Designing a nanobody against a Ferroglobus DsrE family protein

The target is a DsrE family protein from Ferroglobus, and the sequence used here may be a single domain of it. The binder is a 117-residue nanobody (VHH), numbered sequentially along the chain rather than by an antibody scheme.

Target sequence: MAEKKLVFVLSKGLNYPDIARTTLMLAALSANLGIKTTVFCFQDGVEIMVKGALDKEEVKPGVPTIRQRLNEAIEAGVKIYVCSQTLVVRKIKEEDIIDEVEVAGAATFIYLALEADKVICIG

Starting nanobody: QVQLQESGGGLVQPGGSLRLSCAASGFISSIVQMRWYRQAPGEEREFVAFIVLKTGFTNYADSVKGRFTISRDNGKNTLYLQMNSLKPEDTAVYFCVAIDRRGRDSWGQGTQVTVSS

Folding the sequences together gives this model.
């Protein structure tokens, strides 16, 4: 029985925090079930991976933060990529991206999607 | 970078036991999870077990649940796989894998386990 692989697309961030939190929570759960798990970030999903970006997050009692969900995904061993084209378009320097993620292009996403058992987009 | 070295493989009769070890060295402070995988001849690698280093949380493939136990030695950076009630279907090369905070895998060279009557 071959190893199962999931790819999660993350295109929302602080503008849709429920979507960002749910995507990261499910990715962490997937990895903790032993599934080879990737999150690939586009658009606003890239911006939450900029150093300091999550310092702006509003904290509400009883609601997990995006930072908490991101840390859970990292601790679970989820592989996280940010789209290189989004960095160019939004004038984000690679050095300003947190150390826990890797920069990759759209071709990498296409090959990951072709290898995955499922690609999951929430929202 | 992390280097991994497996040991403890060998030939064992069905129903027997083996304990595999995996010694980690190098930049081990970045490791968040360790896993065992196995690969039988002509087959793809399959997941066996993992442990989350911070919490000690473990999980297992259904095929080994109840027979195999993953654990680690405090302070020695050594991962173990206790394999009990071995079956011929468990015959494979067993790989130790470390996953770092960037989600990157480091793989050992593997150790052969052969279960034969």
């Amino acid at each position: 029985m071959a190893e199962k692989k999931l790819v999660f697309v993350l295109s929302k961030g602080l503008n849709y925090p429920d979507i960002a939190r749910t995507t990261l929570m499910l990715a962490a759960l997937s990895a903790n079930l032993g599934i080879k798990t990737t999150v690939f970030c586009f658009q606003d999903g890239v911006e939450i991976m900029v150093k300091g970006a999550l310092d702006k997050e509003e904290v509400k009692p009883g609601v997990p933060t995006i930072r908490q969900r991101l840390n859970e995904a990292i601790e679970a061993g989820v592989k996280i990529y940010v789209c290189s084209q989004t960095l160019v378009v939004r004038k984000i320097k690679e050095e300003d991206i947190i150390d826990e993620v890797e920069v990759a292009g759209a071709a990498t996403f296409i090959y990951l999607a072709l290898e995955a058992d499922k690609v999951i987009c929430i929202g | 970078q992390v280097q991994l070295q497996e040991s403890g493989g060998g030939l064992v009769q069905p129903g027997g036991s083996l304990r595999l070890s995996c010694a980690a060295s190098g930049f081990i402070s970045s490791i968040v999870q360790m896993r065992w995988y196995r690969q039988a001849p002509g087959e793809e690698r399959e997941f066996v077990a993992f442990i989350v280093l911070k919490t000690g949380f473990t999980n297992y493939a259904d095929s080994v649940k109840g027979r195999f136990t993953i654990s680690r030695d405090n302070g020695k950076n050594t991962l173990y796989l206790q394999m009990n009630s071995l079956k011929p279907e468990d015959t494979a090369v067993y790989f130790c894998v470390a996953i770092d905070r960037r989600g990157r895998d480091s793989w050992g060279q593997g150790t052969q386990v052969t279960v034969s009557s």

The site on the target takes in two helical patches, A31 to L33 and I74 to A76, and the loop residues that follow them. It also includes the strand residues K36, K79 and E102, the acidic loop pair D99 and E100, and the N-terminus. All structures here are computed, as is every verdict on whether an edit strengthens, weakens or maintains binding; nothing is measured. Each round edits the running best, initially the starting nanobody, and is compared with it.

Round 1. F50E in CDR2 and R101Q in CDR3 are made together, and predicted affinity decreases sharply. In the starting design, the binder's F50 rests against the target's N32 and G34, while its R101 lies along the target's I74 and forms salt bridges with E75 and E100. The variant cannot be placed on the target with confidence, so its contacts are unknown. The pair removes a positive charge and adds a negative one on a face that meets several acidic residues, but either edit could be responsible.

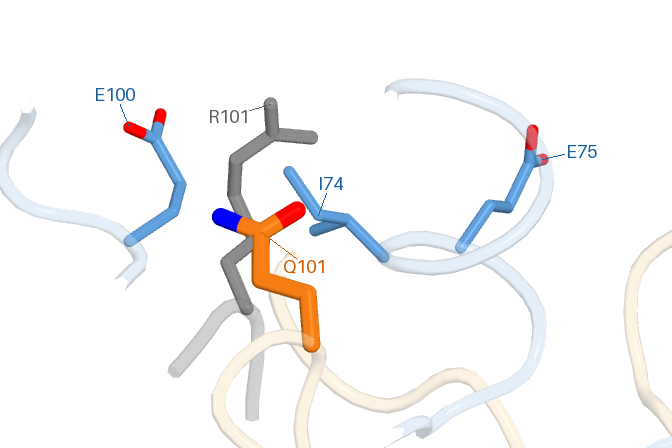
Close-up of R101Q near I74, E75 and E100, with the old side chain in gray, the new one in orange and the target's residues in blue. In every panel, a dashed line is a polar contact in that particular model; the discussion ignores those that don't recur across predictions.

Round 2. R101I is made alone, and it brings a large decrease in predicted affinity. Again no reliable binding arrangement emerges. Isoleucine could in principle offer a nonpolar surface to the target's I74, but it has neither the reach nor the charge to pair with E75 and E100. This single edit shows that the position matters, probably because arginine combines a long aliphatic stem with a charged tip.

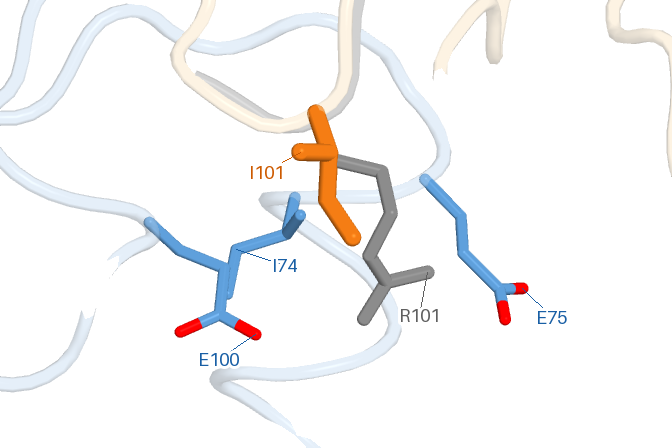
Close-up of R101I with the target's I74, E75 and E100.

Round 3. With G103Y and R104M, both in CDR3, predicted affinity decreases steeply. Beforehand, the binder's G103 only grazes the target's G77, V78 and K79, and its R104 has little contact with the target's K79 and E102. Afterwards the placement of the nanobody is uncertain. Such light contacts do not explain so large a loss. Tyrosine may crowd the loop or restrict a backbone shape that glycine allows, and the lost positive charge may also count.

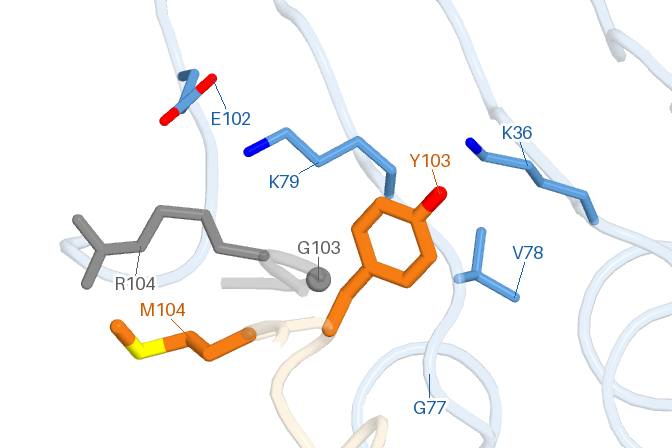
Close-up of G103Y and R104M with the target's K36, G77, V78, K79 and E102.

Round 4. The CDR2 edit F50V gives a large increase in predicted affinity. Where phenylalanine presses against the target's N32 and G34, valine only brushes them, and the gains appear in CDR1. The binder's Q33 adds a hydrogen bond to the target's N32, and its R35 now lies against the target's G34 and hydrogen-bonds to that residue's backbone. A reasonable inference is that the ring keeps these polar neighbors from settling onto the target, so less contact at one position buys a better fit around it. This variant becomes the running best.

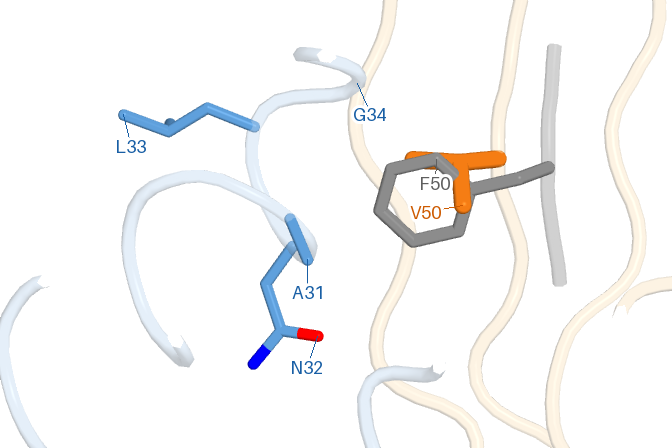
Close-up of F50V with the target's A31, N32, L33 and G34.

Round 5. R102N is made in CDR3, and predicted affinity decreases. The binder's R102 hydrogen-bonds through its own backbone to the target's K79, donates a hydrogen bond to the backbone of D99, and sits against E100. Asparagine keeps all of these, so the contacts do not account for the result. One possibility is that a positive charge is useful near the target's acidic D99, E100 and E102 even without a defined salt bridge.

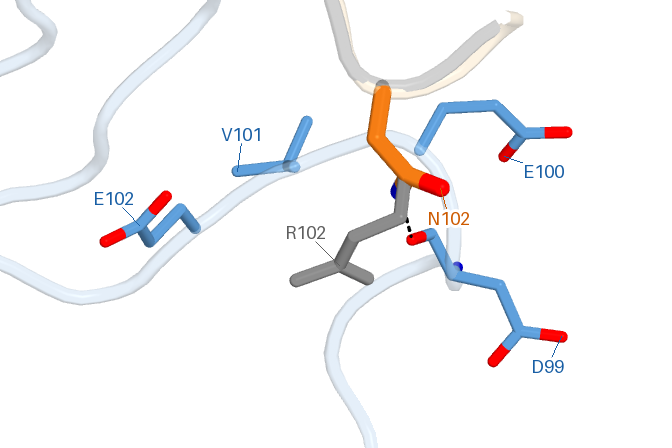
Close-up of R102N with the target's D99, E100, V101 and E102.

Round 6. V50Y is combined with R101N, and the decrease in predicted affinity is large. The light touch of the binder's V50 on the target's N32 and G34 is exchanged for an aromatic ring, and the arginine that spans the target's I74, E75 and E100 becomes short and neutral. No dependable complex is predicted. Both edits go against earlier evidence, from rounds 4 and 2 respectively, though their shares of the loss cannot be separated.

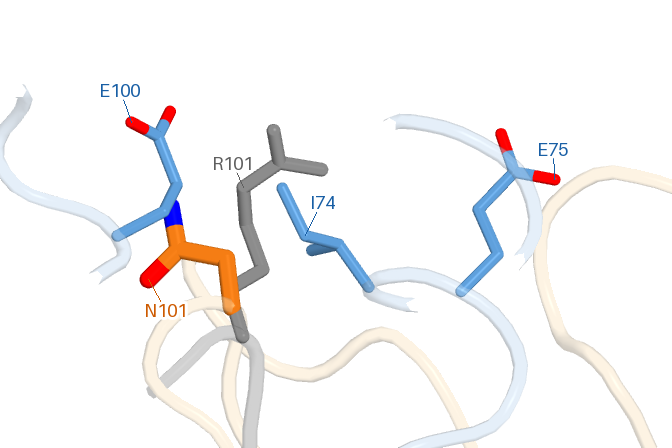
Close-up of R101N with the target's I74, E75 and E100.

Round 7. Predicted affinity decreases with R102L. The binder's leucine keeps the main-chain hydrogen bond to the target's K79 and still rests on E100, but it cannot reproduce arginine's hydrogen bond to the backbone of D99. That bond is unlikely to be the whole explanation, since asparagine keeps it in round 5 and also loses ground. What the two replacements share is a shorter side chain with no positive charge.

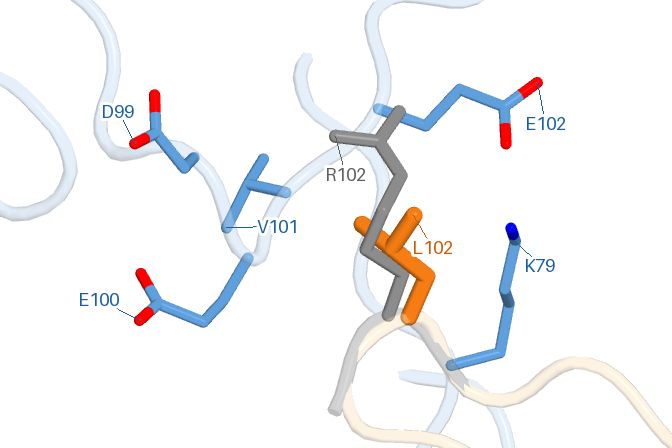
Close-up of R102L with the target's K79, D99, E100, V101 and E102.

Round 8. Q33N in CDR1 is paired with G103L in CDR3, and predicted affinity decreases by a wide margin. The binder's shorter N33 gives up glutamine's hydrogen bond to the target's N32 and bonds to the backbone of E75 as well as A76. Its L103 makes broad contact with the target's I74 and G77 through I80, a surface that glycine hardly engages.

The rest of the interface shifts too. The binder's K54 gains a salt bridge with the target's E75, and its N59 gains a hydrogen bond to the backbone of N32. Its R35 loses hold of the target's G34 and I35 and picks up the backbone of A76. The new contacts may therefore come at the price of a displaced R35, although neither edit is isolated.

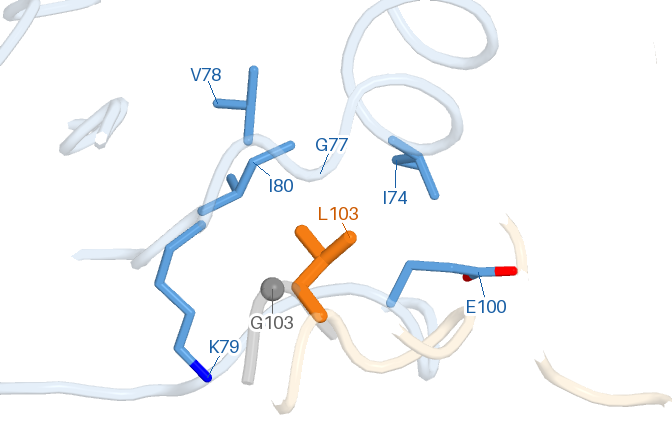
Close-up of G103L with the target's I74, G77, V78, K79, I80 and E100.

Round 9. T55N and F57L are made in CDR2, and predicted affinity increases. Neither threonine nor asparagine at binder position 55 has a persistent contact with the target. At position 57, leucine meets the target's N32 more lightly than phenylalanine does. Nearby, the binder's N59 moves its hydrogen bond from the backbone of the target's L33 to that of N32. As in round 4, removing a ring beside N32 accompanies an improvement, which suggests that this patch prefers less bulk, but the credit belongs to the pair. Both edits are carried forward.

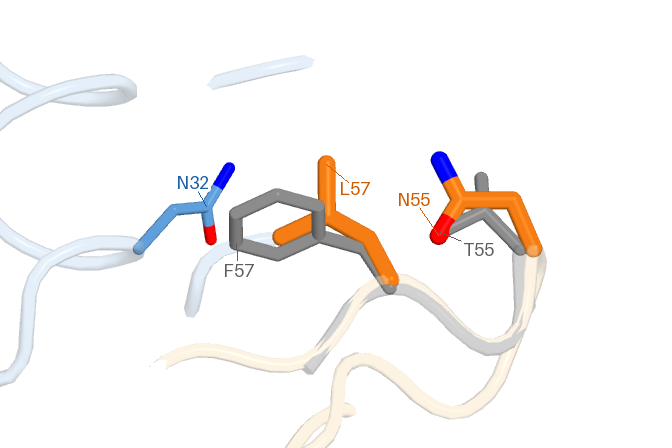
Close-up of F57L and T55N with the target's N32.

Round 10. Making R35V in CDR1 along with R101K decreases predicted affinity greatly. In the running best, the binder's R35 lies over the target's G34 and hydrogen-bonds to the backbone of A31, G34 and I35. Its R101 contacts the target's I74 and pairs with E100, the E75 salt bridge being absent by this stage. The variant has no well-defined position on the target. Valine cannot donate side-chain hydrogen bonds, while lysine keeps the charge but lacks arginine's flat guanidinium group. Whether lysine alone would be tolerated remains open.

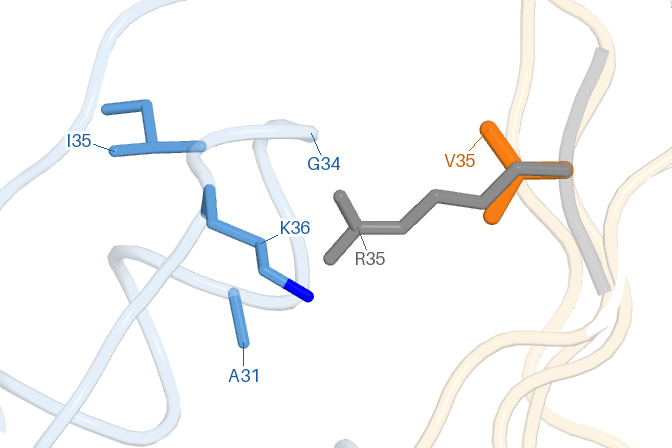
Close-up of R35V with the target's A31, G34, I35 and K36.

Round 11. R35M and V50Y together produce a large decrease in predicted affinity. The modelled complex is too uncertain to read new contacts from. Methionine retains much of the length of the binder's R35 but cannot replace its hydrogen bonds to the backbone of the target's A31, G34 and I35. Tyrosine returns a ring to the spot beside the target's N32 and G34 where valine outperforms phenylalanine. Either change could plausibly disrupt this patch.

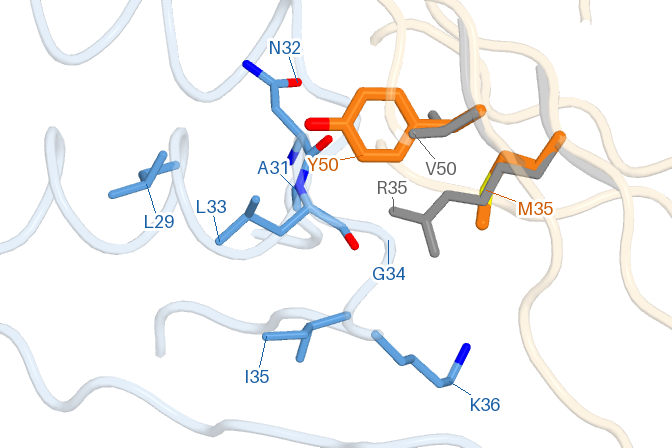
Close-up of R35M and V50Y, with the variant laid onto the earlier design's pose, near the target's A31, N32, L33, G34 and I35.

Round 12. The edits are R101E and R104P, and predicted affinity decreases markedly. The binder's R101 contacts the target's I74 and forms a salt bridge with E100, whereas its R104 only skims the target's K79. No credible pose is found for the variant. Glutamate would be expected to repel the target's E100, and proline may distort CDR3 by restricting its backbone. Together the edits also make the loop considerably more negative.

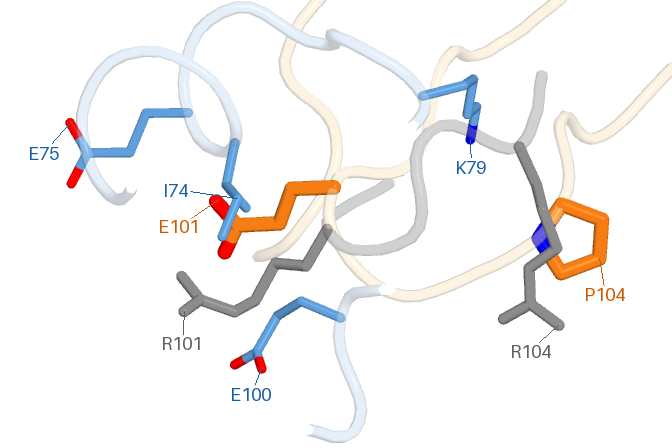
Close-up of R101E and R104P with the target's I74, E75, K79 and E100.

Round 13. Under V50T and the CDR3 edit D100L, predicted affinity decreases sharply. Threonine is close to valine in size and keeps a faint contact with the target's N32, though not with G34. The binder's D100 makes only slight contact with the target's G77, but L100 forms a main-chain hydrogen bond to K79.

CDR3 rearranges around it. The binder's R102 moves against the target's D99 and loses its own backbone bond to K79, while its G103 gains one. The binder's R101 loses the salt bridge with the target's E100, and its R35 loses the bond to the backbone of I35. The loop appears to slip along the target, but this round alone cannot assign the cause.

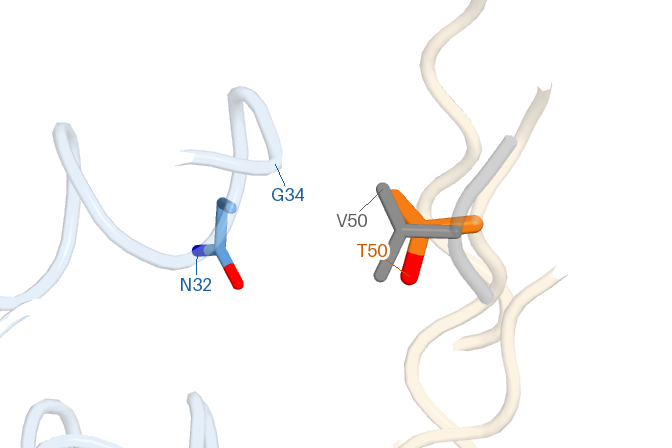
Close-up of V50T with the target's N32 and G34.

Round 14. D100L is combined with R101N, and the result is a large decrease in predicted affinity. The binder's L100 and G103 again form backbone hydrogen bonds to the target's K79, and its D105 gains a salt bridge with that lysine. Its N101, however, scarcely reaches the target's I74 and E100, and arginine's salt bridge is gone. Farther away, the binder's R35 lets go of the target's G34, and its N59 loses the bond to the backbone of N32. Extra bonds to K79 do not seem to compensate for these losses.

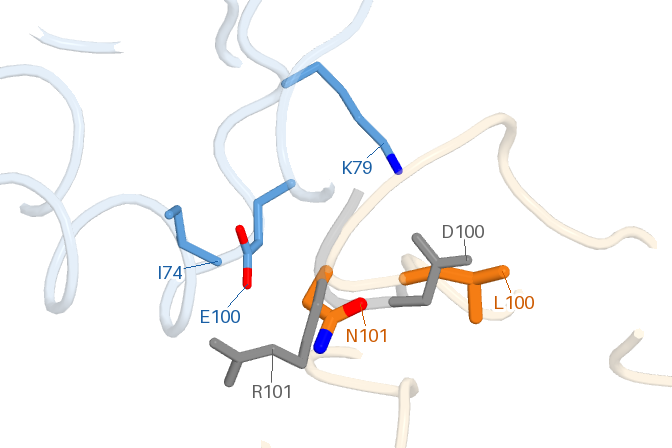
Close-up of R101N and D100L with the target's I74, K79 and E100.

Round 15. V52G in CDR2 and R102K in CDR3 are made together, and predicted affinity increases. Glycine removes the contact between the binder's V52 and the target's N32. The binder's N55, previously unengaged, now hydrogen-bonds to that asparagine, while its Q33 stops doing so and its N59 returns from the backbone of the target's N32 to that of L33. Removing the valine may make room for N55.

The binder's K102 keeps the backbone bond to the target's K79 and the contact with E100, but drops the bond to D99. This fits the idea from rounds 5 and 7 that a long, positive side chain matters more here than that particular bond, without showing that lysine beats arginine. Both edits join the running best.

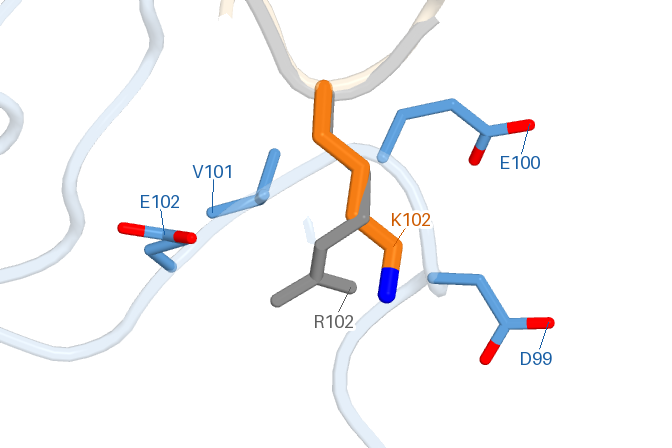
Close-up of R102K with the target's D99, E100, V101 and E102.

Round 16. With Q33N and K102N, predicted affinity decreases. The binder's Q33 hydrogen-bonds to the backbone of the target's A31 and A76, bridging the two helical patches, whereas the shorter N33 bonds to and rests against A76 only. The binder's N102 keeps the main-chain bond to the target's K79 and regains the bond to D99, but loses the charge and the contact with E100. Elsewhere, the binder's N55 and L57 come away from the target's N32, and its R35 loses the bond to I35. Both reduced reach and lost charge may contribute.

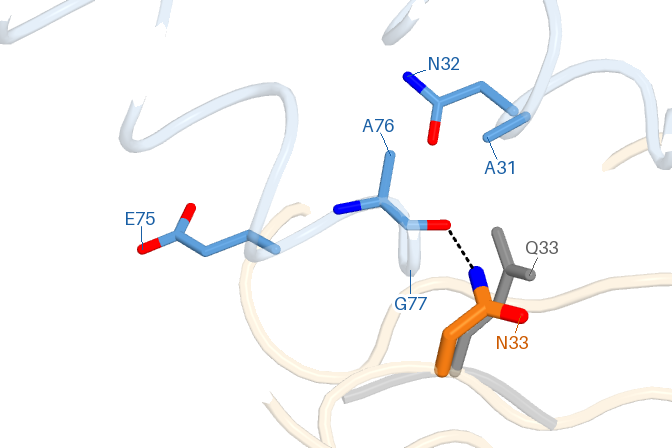
Close-up of Q33N with the target's A31, N32, E75, A76 and G77.

Round 17. D100L is made alone, and predicted affinity decreases steeply. As in rounds 13 and 14, the binder's L100 and G103 form backbone hydrogen bonds to the target's K79. The binder's K102 loses its own bond to K79, instead bonding to the backbone of the target's D99 and lying against E102. The salt bridges from binder R101 to target E100 and from binder D105 to target K36 both disappear. This edit is thus enough to cause a large loss by itself. Although the aspartate has almost no contact with the target, it probably helps hold CDR3 in the shape that positions its charged neighbors.

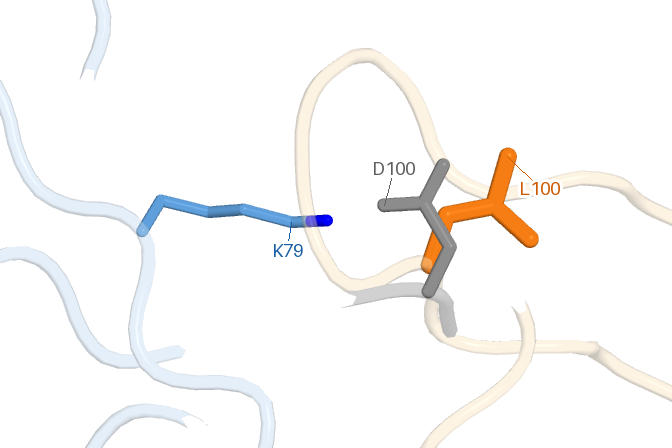
Close-up of D100L with the target's K79.

The best design overall is that of round 15, carrying F50V, V52G, T55N, F57L and R102K. Its predicted affinity is far higher than that of the starting nanobody, and its interface is modelled with confidence.

Final nanobody: QVQLQESGGGLVQPGGSLRLSCAASGFISSIVQMRWYRQAPGEEREFVAVIGLKNGLTNYADSVKGRFTISRDNGKNTLYLQMNSLKPEDTAVYFCVAIDRKGRDSWGQGTQVTVSS

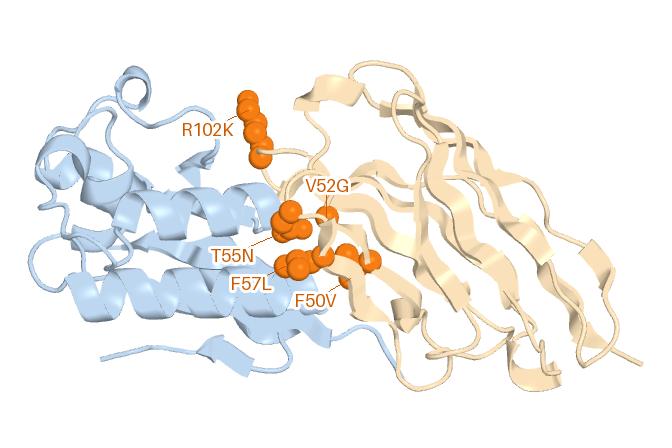
The whole final complex, with the target in pale blue, the binder in pale orange and the side chains that differ from the start as orange spheres.

Against this target, the predictions favor long polar side chains in CDR1, modest bulk in CDR2 and positive charge in CDR3. In CDR1, the binder's R35 hydrogen-bonds to the backbone of the target's A31, G34 and I35, and its Q33 spans A31 and A76. Every variant that replaces either does worse, though always alongside another edit. Around the target's N32 and G34, the favored set is valine at binder position 50, glycine at 52, asparagine at 55 and leucine at 57, of which only the valine is tested alone.

In CDR3, the predictions favor arginine at 101, facing the target's I74 and E100, and lysine or arginine at 102, with its backbone bonded to the target's K79. The binder's D100 is best kept, as, on less direct evidence, are G103 and R104. Other contacts are never probed by an edit. The binder's V32 and K54 meet the target's E75, its I99 meets G77, its N59 meets L33 and its D105 pairs with K36. Its framework residues Y37 and E44 to F47 cover the target's N-terminus and G34.

The predictions disfavor aromatic rings at binder position 50, neutral replacements at 101 or 102, and leucine at 100. They also disfavor new CDR3 contacts that come with a loss of the bonds made by the binder's R35 or R101.